# Binder mutations against a Helicobacter pylori carbohydrate kinase

The target was a PfkB family carbohydrate kinase from Helicobacter pylori.

Target sequence: MKKILVIGDLIADYYLWGRSERLSPEAPVPVLEVQRESKNLGGAANVANNLISLKAKVFLCGVVGDDLEGEHFINALKARNIDTSGILTDKTRCTTLKTRIIAQNQQIVRVDKEIKDPLNADLRKKLLDFFTEKIQEIDGVILSDYNKGVLDFELTQAMIALANQHHKL

Starting minibinder: MKIIMHYAHDDMTPEENAELHKERAREQGYEILSERRDGDAIVIEARKKNDDGSYATIEMRVE

The two are predicted to dock like this:
Amino acid sequence: MKKILVIGDLIADYYLWGRSERLSPEAPVPVLEVQRESKNLGGAANVANNLISLKAKVFLCGVVGDDLEGEHFINALKARNIDTSGILTDKTRCTTLKTRIIAQNQQIVRVDKEIKDPLNADLRKKLLDFFTEKIQEIDGVILSDYNKGVLDFELTQAMIALANQHHKL
Amino acid sequence: MKIIMHYAHDDMTPEENAELHKERAREQGYEILSERRDGDAIVIEARKKNDDGSYATIEMRVE
């Protein structure tokens, strides 16, 4: 069984499907009558989820906010047997959430709730420390960059250098 | 162990994203070995010579 470490931007993908048959009396905008909704594991979590389906042992690293969405996201990952011990909570950001609103099978709007600021030094160090510990027992590394602030240049280069030192290539 | 760099920026096309990351890789000393399509992804292989004469290779997957 291959052990894969996936590191990157964690994204909660939220979908609202419904019908839009009238305009709001409050403003010239459509009203959506929601008929179905779902939450999916996005970003680096989608990569991890696909690897679980391929019967790999998966460790997922990244950052969530100190919010209900982050808690729900981690619980969903655990339910898929993804190791979440490398997921840190950043109290200065929200969990990245992309909400897609779809009426009659057409995406009407996407609402993004995110903070793309680079990680503070403490969180960057914690991610790198986890990577350094895990690199000794894993068979592969995926750095999954969605441009959401987790994988900056310095961190990425340090991780590549560590992987090369262990002659895992 | 294989290192995969996965890039999925939604503010540019996959082709634009691939060109950006090839340029950045070259700036870091990587030589681009190949580029191919794999479904919706552009897959790029690159290598860099280490100080000891060995090669580090990476795969970049861009979508």

All structures and binding effects described here were computed, and none was measured.

## The first strand and nearby positions

The first candidate introduced H6Y into the starting design, which served as the initial reference. H6, in the binder's first strand, paired through its backbone with target L143 and D145, hydrogen-bonded to S144 and packed against S144 and Y146. The mutation was predicted to diminish binding, and it was dropped. Tyrosine kept the backbone pairing and lay against target I142 and S144, but lost the S144 hydrogen bond and the Y146 contact. The smaller histidine ring, with its hydrogen-bonding nitrogens, probably suited this spot better.

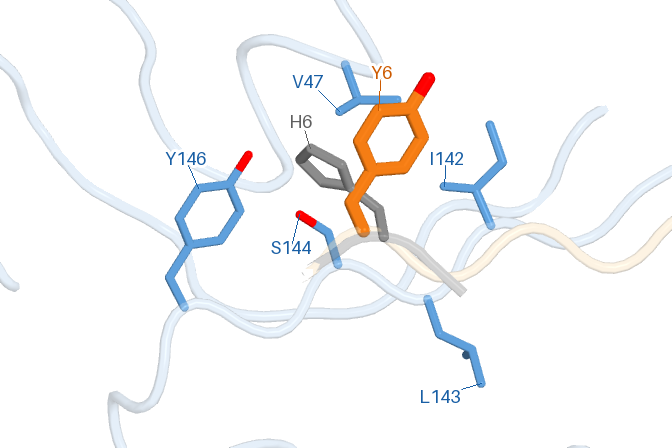
Binder mutation H6Y near target I142, L143, S144 and Y146, with the old side chain in gray, the new one in orange and target residues in blue. These views use one predicted model apiece and draw its polar contacts as dashes; the text counts only contacts that most of the models share.

Next came M1A/K2A. At the binder's N-terminus, M1 rested on target I135, I138 and A163, while K2 formed a backbone hydrogen bond with V141. The prediction was essentially unchanged, so the reference stayed. A1 still touched target I138 and made backbone bonds to A163 and H166, and A2 paired with D139 as well as V141. These bonds, along with extra packing by binder I3, may have offset the loss of the methionine side chain.

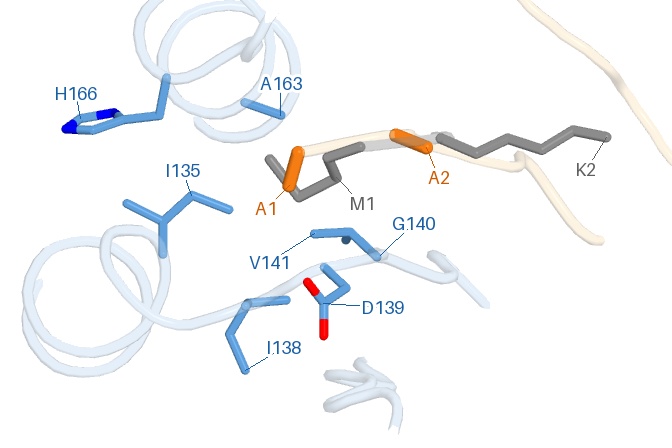
Binder mutations M1A/K2A beside target I135, I138, D139, V141, A163 and H166.

T57V altered a residue in the binder's fourth strand that had no consistent contact with the target. By the model, binding was about as likely as before, and the mutation was not kept. Valine made no steady contact either, although binder M5 picked up target T156. A swap between similarly shaped side chains away from the target presumably had little to act on.

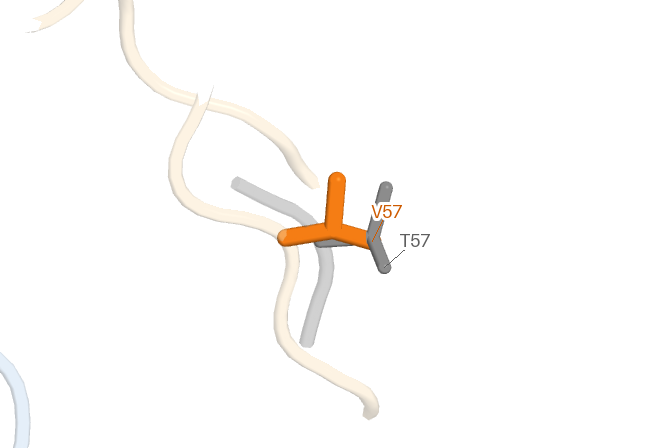
Binder mutation T57V, with no target residue close enough to be drawn.

M1A/Y7M shortened the methionine that lay on target I135, I138 and A163, and replaced the first-strand tyrosine that packed against D145. This candidate came out behind in the prediction and was discarded. A1 only grazed its surroundings, M7 hardly reached target D145, and binder M5 lost its contact with I160. Looser packing at both ends of the strand was a plausible cause. M1A had been tolerated alongside K2A, which cast suspicion on Y7M, but that mutation was not tested alone.

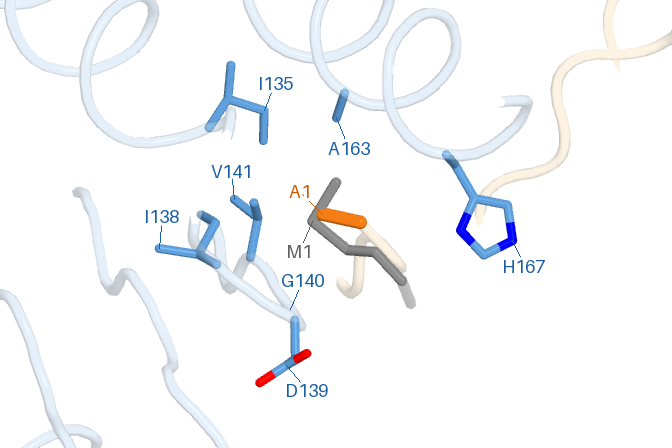
Binder mutation M1A with target I135, I138, D139, A163 and H167.

## Around target A163 and N164

In I3Y/A56M, the binder's first-strand I3, which packed on target A163, was changed together with its fourth-strand A56, which only brushed N164. The modelled interface deteriorated, and the pair was set aside. Y3 stayed on target A163 and hydrogen-bonded to the backbone of A163 and N164, while M56 reached I160 and N164. The contacts did not explain the decline, since they had grown, and this candidate alone could not show which mutation was responsible.

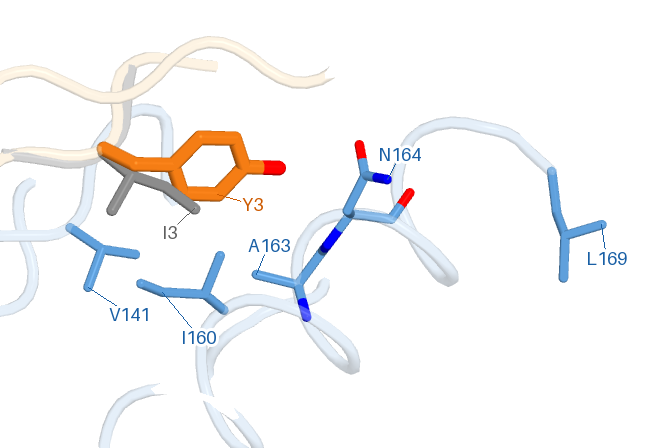
Binder mutation I3Y among target V141, I160, A163 and N164.

M1E put a negative charge in place of the binder methionine that sat against target I135, I138 and A163. The candidate was far less likely to bind, by the model, and was rejected. E1 gave up that packing and made only glancing contact with target D139, H166 and H167. A carboxylate is costly to bury among nonpolar groups, and the acidic D139 may have repelled it too. That would explain why glutamate fared worse here than the neutral alanine had.

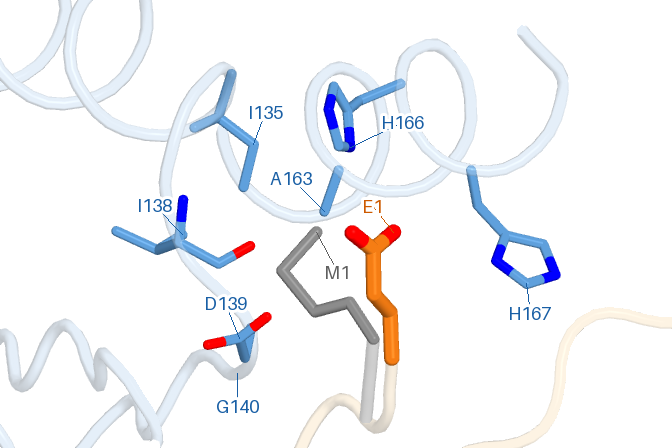
Binder mutation M1E near target I135, I138, D139, A163, H166 and H167.

I3E brought the same charge to the binder isoleucine that touched target A163. It was predicted to diminish binding sharply, leaving the reference in place. E3 still lay on A163 and added a hydrogen bond to the backbone of target N164, while binder I4 lost its packing on I142. The new bond probably could not repay the cost of drawing a charged group out of water. Glutamate also favors strands less than isoleucine does.

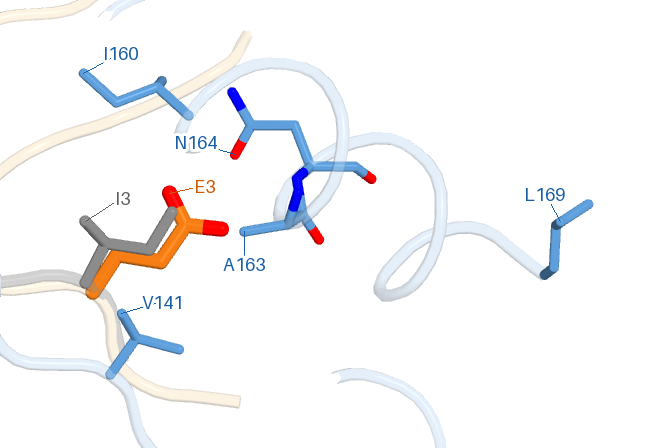
Binder mutation I3E beside target V141, I160, A163 and N164.

A56Q lengthened the binder alanine that had been just within reach of target N164. The candidate finished level with the reference in the prediction and was not adopted. Q56 both packed on N164 and hydrogen-bonded to it. Such a bond between amides may bring little net gain, because both groups can bond to water instead.

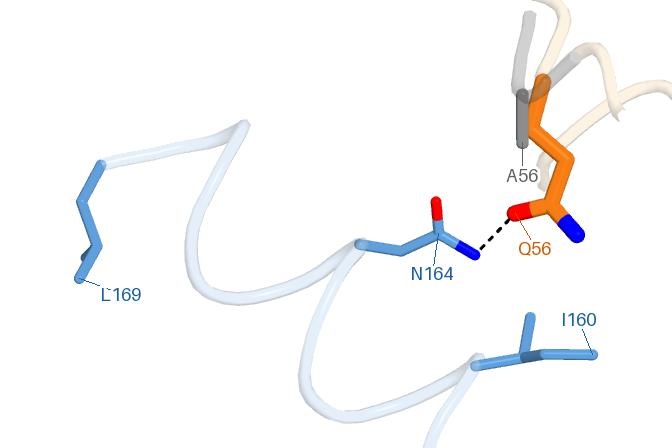
Binder mutation A56Q facing target I160 and N164.

## The loop after the first strand, and the fourth strand

A8E/D10P changed the loop following the binder's first strand. A8 made a backbone hydrogen bond to target D145 and packed on Y146, and D10 formed salt bridges with K98 and R110. The candidate fell far behind in the prediction and was abandoned. The model could not place the binder with confidence, so no new contacts could be read. Proline removed a charge and would restrict the loop's backbone, while glutamate put an acid near target D145. Either or both could have done the damage.

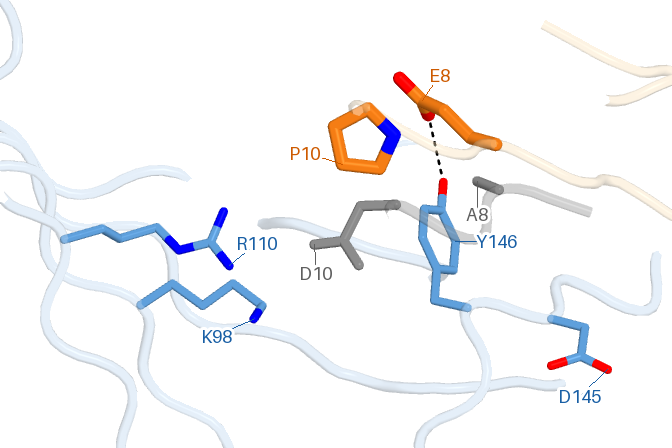
Binder mutations A8E/D10P with target K98, R110, D145 and Y146.

A56M was then tried alone, again replacing the binder alanine that skimmed target N164. It was predicted to boost binding, and this candidate became the reference. M56 packed on target I160 and N164, and binder N50 gained a hydrogen bond to N164. The flexible, nonpolar side chain probably helped by covering I160, which glutamine had not done. In hindsight, the setback with I3Y/A56M pointed to the tyrosine, or to a poor fit between the two enlarged residues.

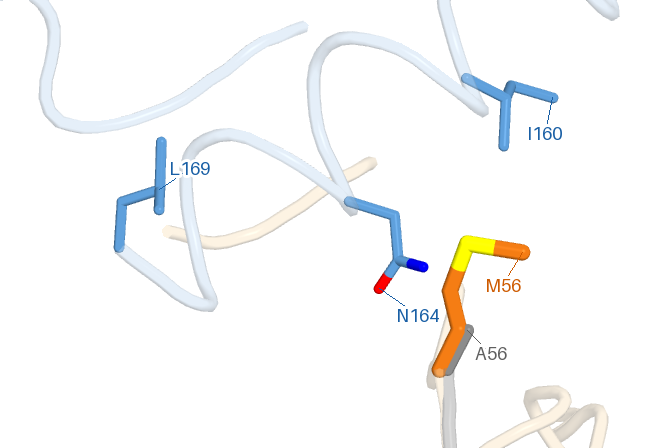
Binder mutation A56M next to target I160 and N164.

## The first helix and the paired strand

M1Y/Q28N was built on the design carrying M56. Here binder M1 packed on target I135, A163 and H167, with a backbone hydrogen bond to H167, and Q28 in the binder's first helix lay against F153. The modelled interface deteriorated badly, and neither mutation was retained. Y1 kept the packing partners and added target D139, but lost the H167 bond, while N28 still touched F153. So modest a shift in contacts hardly accounted for the size of the drop. A rigid ring may have fitted poorly at the terminus, or asparagine may have weakened the helix.

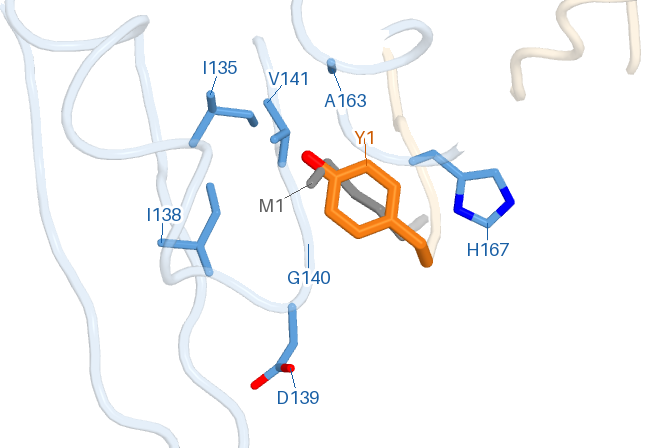
Binder mutation M1Y amid target I135, D139, A163 and H167.

M5Y/Y7F changed side chains on the same face of the binder's first strand. M5 packed on target L143, T156 and I160, and Y7 on D145. The model judged this candidate less likely to bind, so the reference held. F7 kept the D145 contact, whereas Y5 touched target L143, D145 and T156 but no longer I160. Binder I4 also lost its packing on target I142, and binder N50 its bond to N164. The tyrosine at position 5 may have disturbed the strand's seating, though the two mutations were not separated.

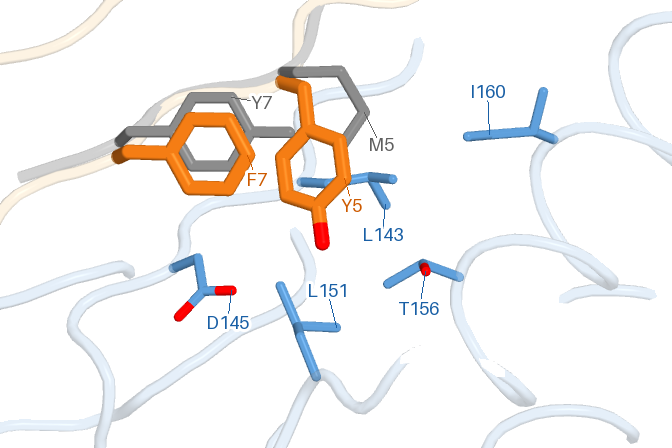
Binder mutations M5Y/Y7F alongside target L143, D145, T156 and I160.

D10E/Q28Y lengthened the binder's loop aspartate, which formed salt bridges with target K98 and R110, and put a ring in place of the helix glutamine on F153. The pair came out ahead in the prediction and joined A56M in the new reference. E10 kept the salt bridges and added target K148, despite coming close to the like-charged D112. Y28 packed on target F153 and Q157. Longer reach into a basic cluster and a broader surface against F153 were both plausible benefits, and neither could be credited alone.

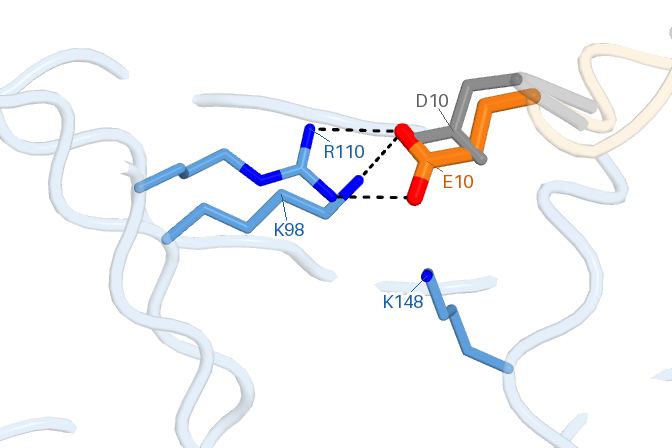
Binder mutation D10E with target K98, R110 and K148.

H6F returned to the binder histidine that hydrogen-bonded to target S144, packed on S144 and Y146, and paired with the backbone of L143 and D145. The prediction put it behind the reference, and histidine stayed. Like tyrosine before it, F6 kept the backbone pairing and touched target I142 and S144, but lost the S144 bond and the Y146 packing. Two larger rings with the same losses suggested that this site valued histidine's polarity and size over extra nonpolar surface.

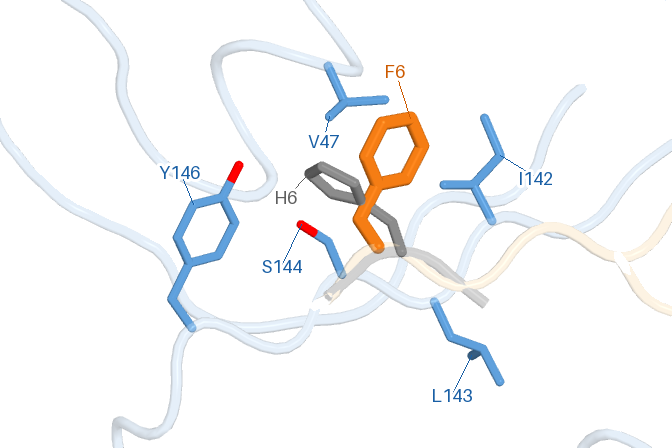
Binder mutation H6F near target I142, L143, S144 and Y146.

## Around target I160 and the ends of the first strand

M56E replaced the binder methionine that covered target I160 and N164. The modelled interface deteriorated, so M56 was kept. E56 touched only N164, and binder Y30 lost its hydrogen bond and packing with target Q157. Among alanine, glutamine, glutamate and methionine, only methionine packed on I160, which supported the inference that this nonpolar contact was its advantage.

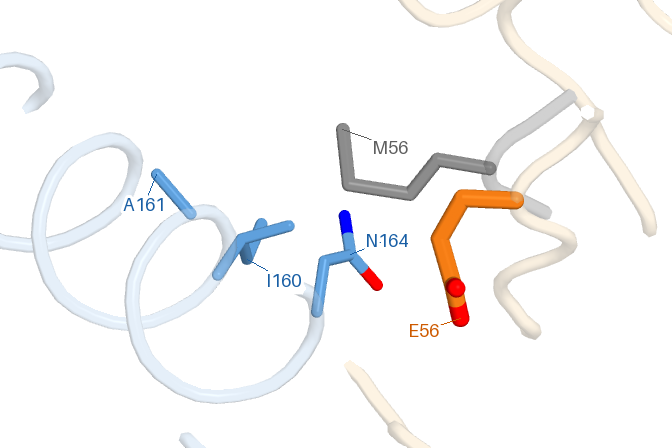
Binder mutation M56E beside target I160 and N164.

H9Y/Y30F changed two binder loops. H9 hydrogen-bonded to target D145 and packed on D145, Y146 and N147, while Y30 bonded to and lay against Q157. This candidate was more likely to bind, by the model, and took over as the reference. Y9 preserved the histidine's contacts, and F30, lacking the hydroxyl, traded Q157 for I160. In the binder's helix, E27 gained target F153 and Y28 gained T156, although some contacts elsewhere disappeared, including a salt bridge from binder D52 to target K168. Closer nonpolar packing on the target's helical surface may have driven the gain, but the larger ring at position 9 could also have contributed.

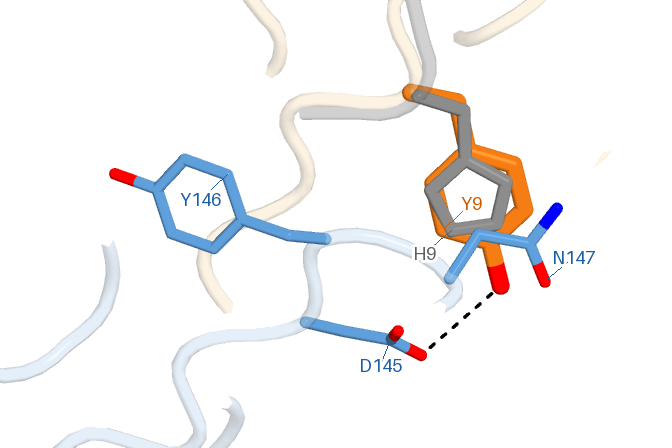
Binder mutation H9Y against target D145, Y146 and N147.

K2L/Y7F altered the binder's K2, whose backbone paired with target D139 and V141, and its Y7, which packed on D145. Predicted binding barely moved, and the mutations were not carried forward. L2 and F7 made the same contacts as their predecessors, though binder M1 no longer touched target D139. Position 2 apparently worked mainly through its backbone, and the hydroxyl of Y7 seemed dispensable.

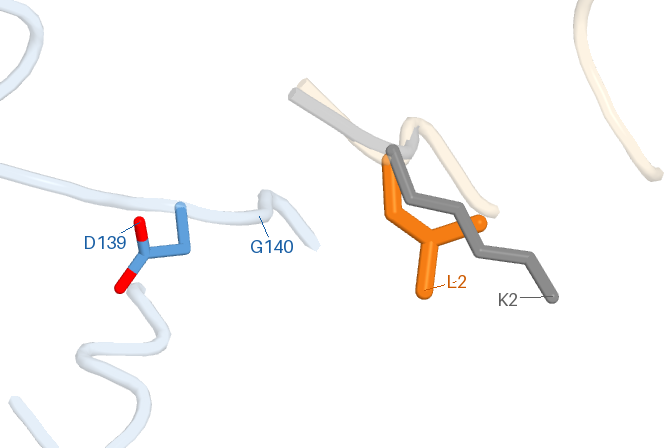
Binder mutation K2L near target D139 and G140.

## What the target favors

The best design combined H9Y, D10E, Q28Y, Y30F and A56M. It came out far ahead of the starting design in the prediction, with a confidently modelled interface.

Final sequence: MKIIMHYAYEDMTPEENAELHKERAREYGFEILSERRDGDAIVIEARKKNDDGSYMTIEMRVE

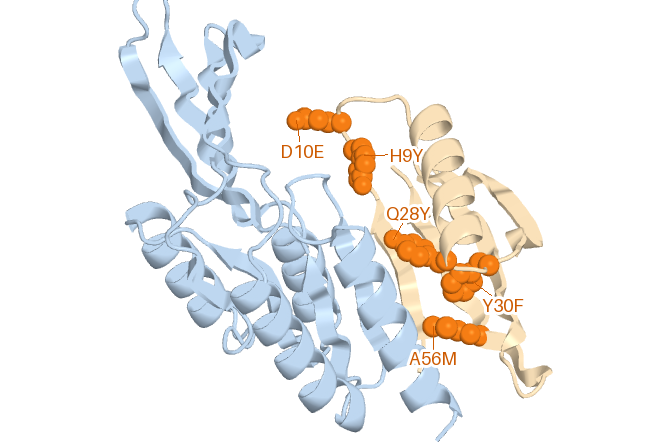
The whole final complex, with the target in pale blue, the binder in pale orange and the side chains that differ from the start as orange spheres.

The predictions favored a binder whose first strand paired with the target backbone, through binder positions 2, 4, 6 and 8 and target D139, V141, L143 and D145. Along that strand they preferred histidine at position 6 for target S144 and Y146, and were best served by keeping nonpolar M1, I3 and M5. Position 2 tolerated different side chains, and either tyrosine or phenylalanine served at position 7. In the following loop, the favored design kept A8, placed tyrosine at position 9 and offered an acid at position 10 to target K98, R110 and K148.

The modelled gains also involved covering target F153, T156, Q157, I160 and N164 with methionine at binder position 56 and aromatic rings at 28 and 30. Of the retained mutations, only A56M was shown to help the prediction by itself.

The predictions argued against glutamate at binder positions 1, 3 and 56, and against larger aromatic rings at position 6. With less certainty, because they came in pairs, they also discouraged tyrosine at 1, 3 or 5, methionine at 7, asparagine at 28 and the A8E/D10P loop. Near target A163 and N164, an added hydrogen bond was not enough to raise predicted binding, and the model favored nonpolar side chains that reached I160.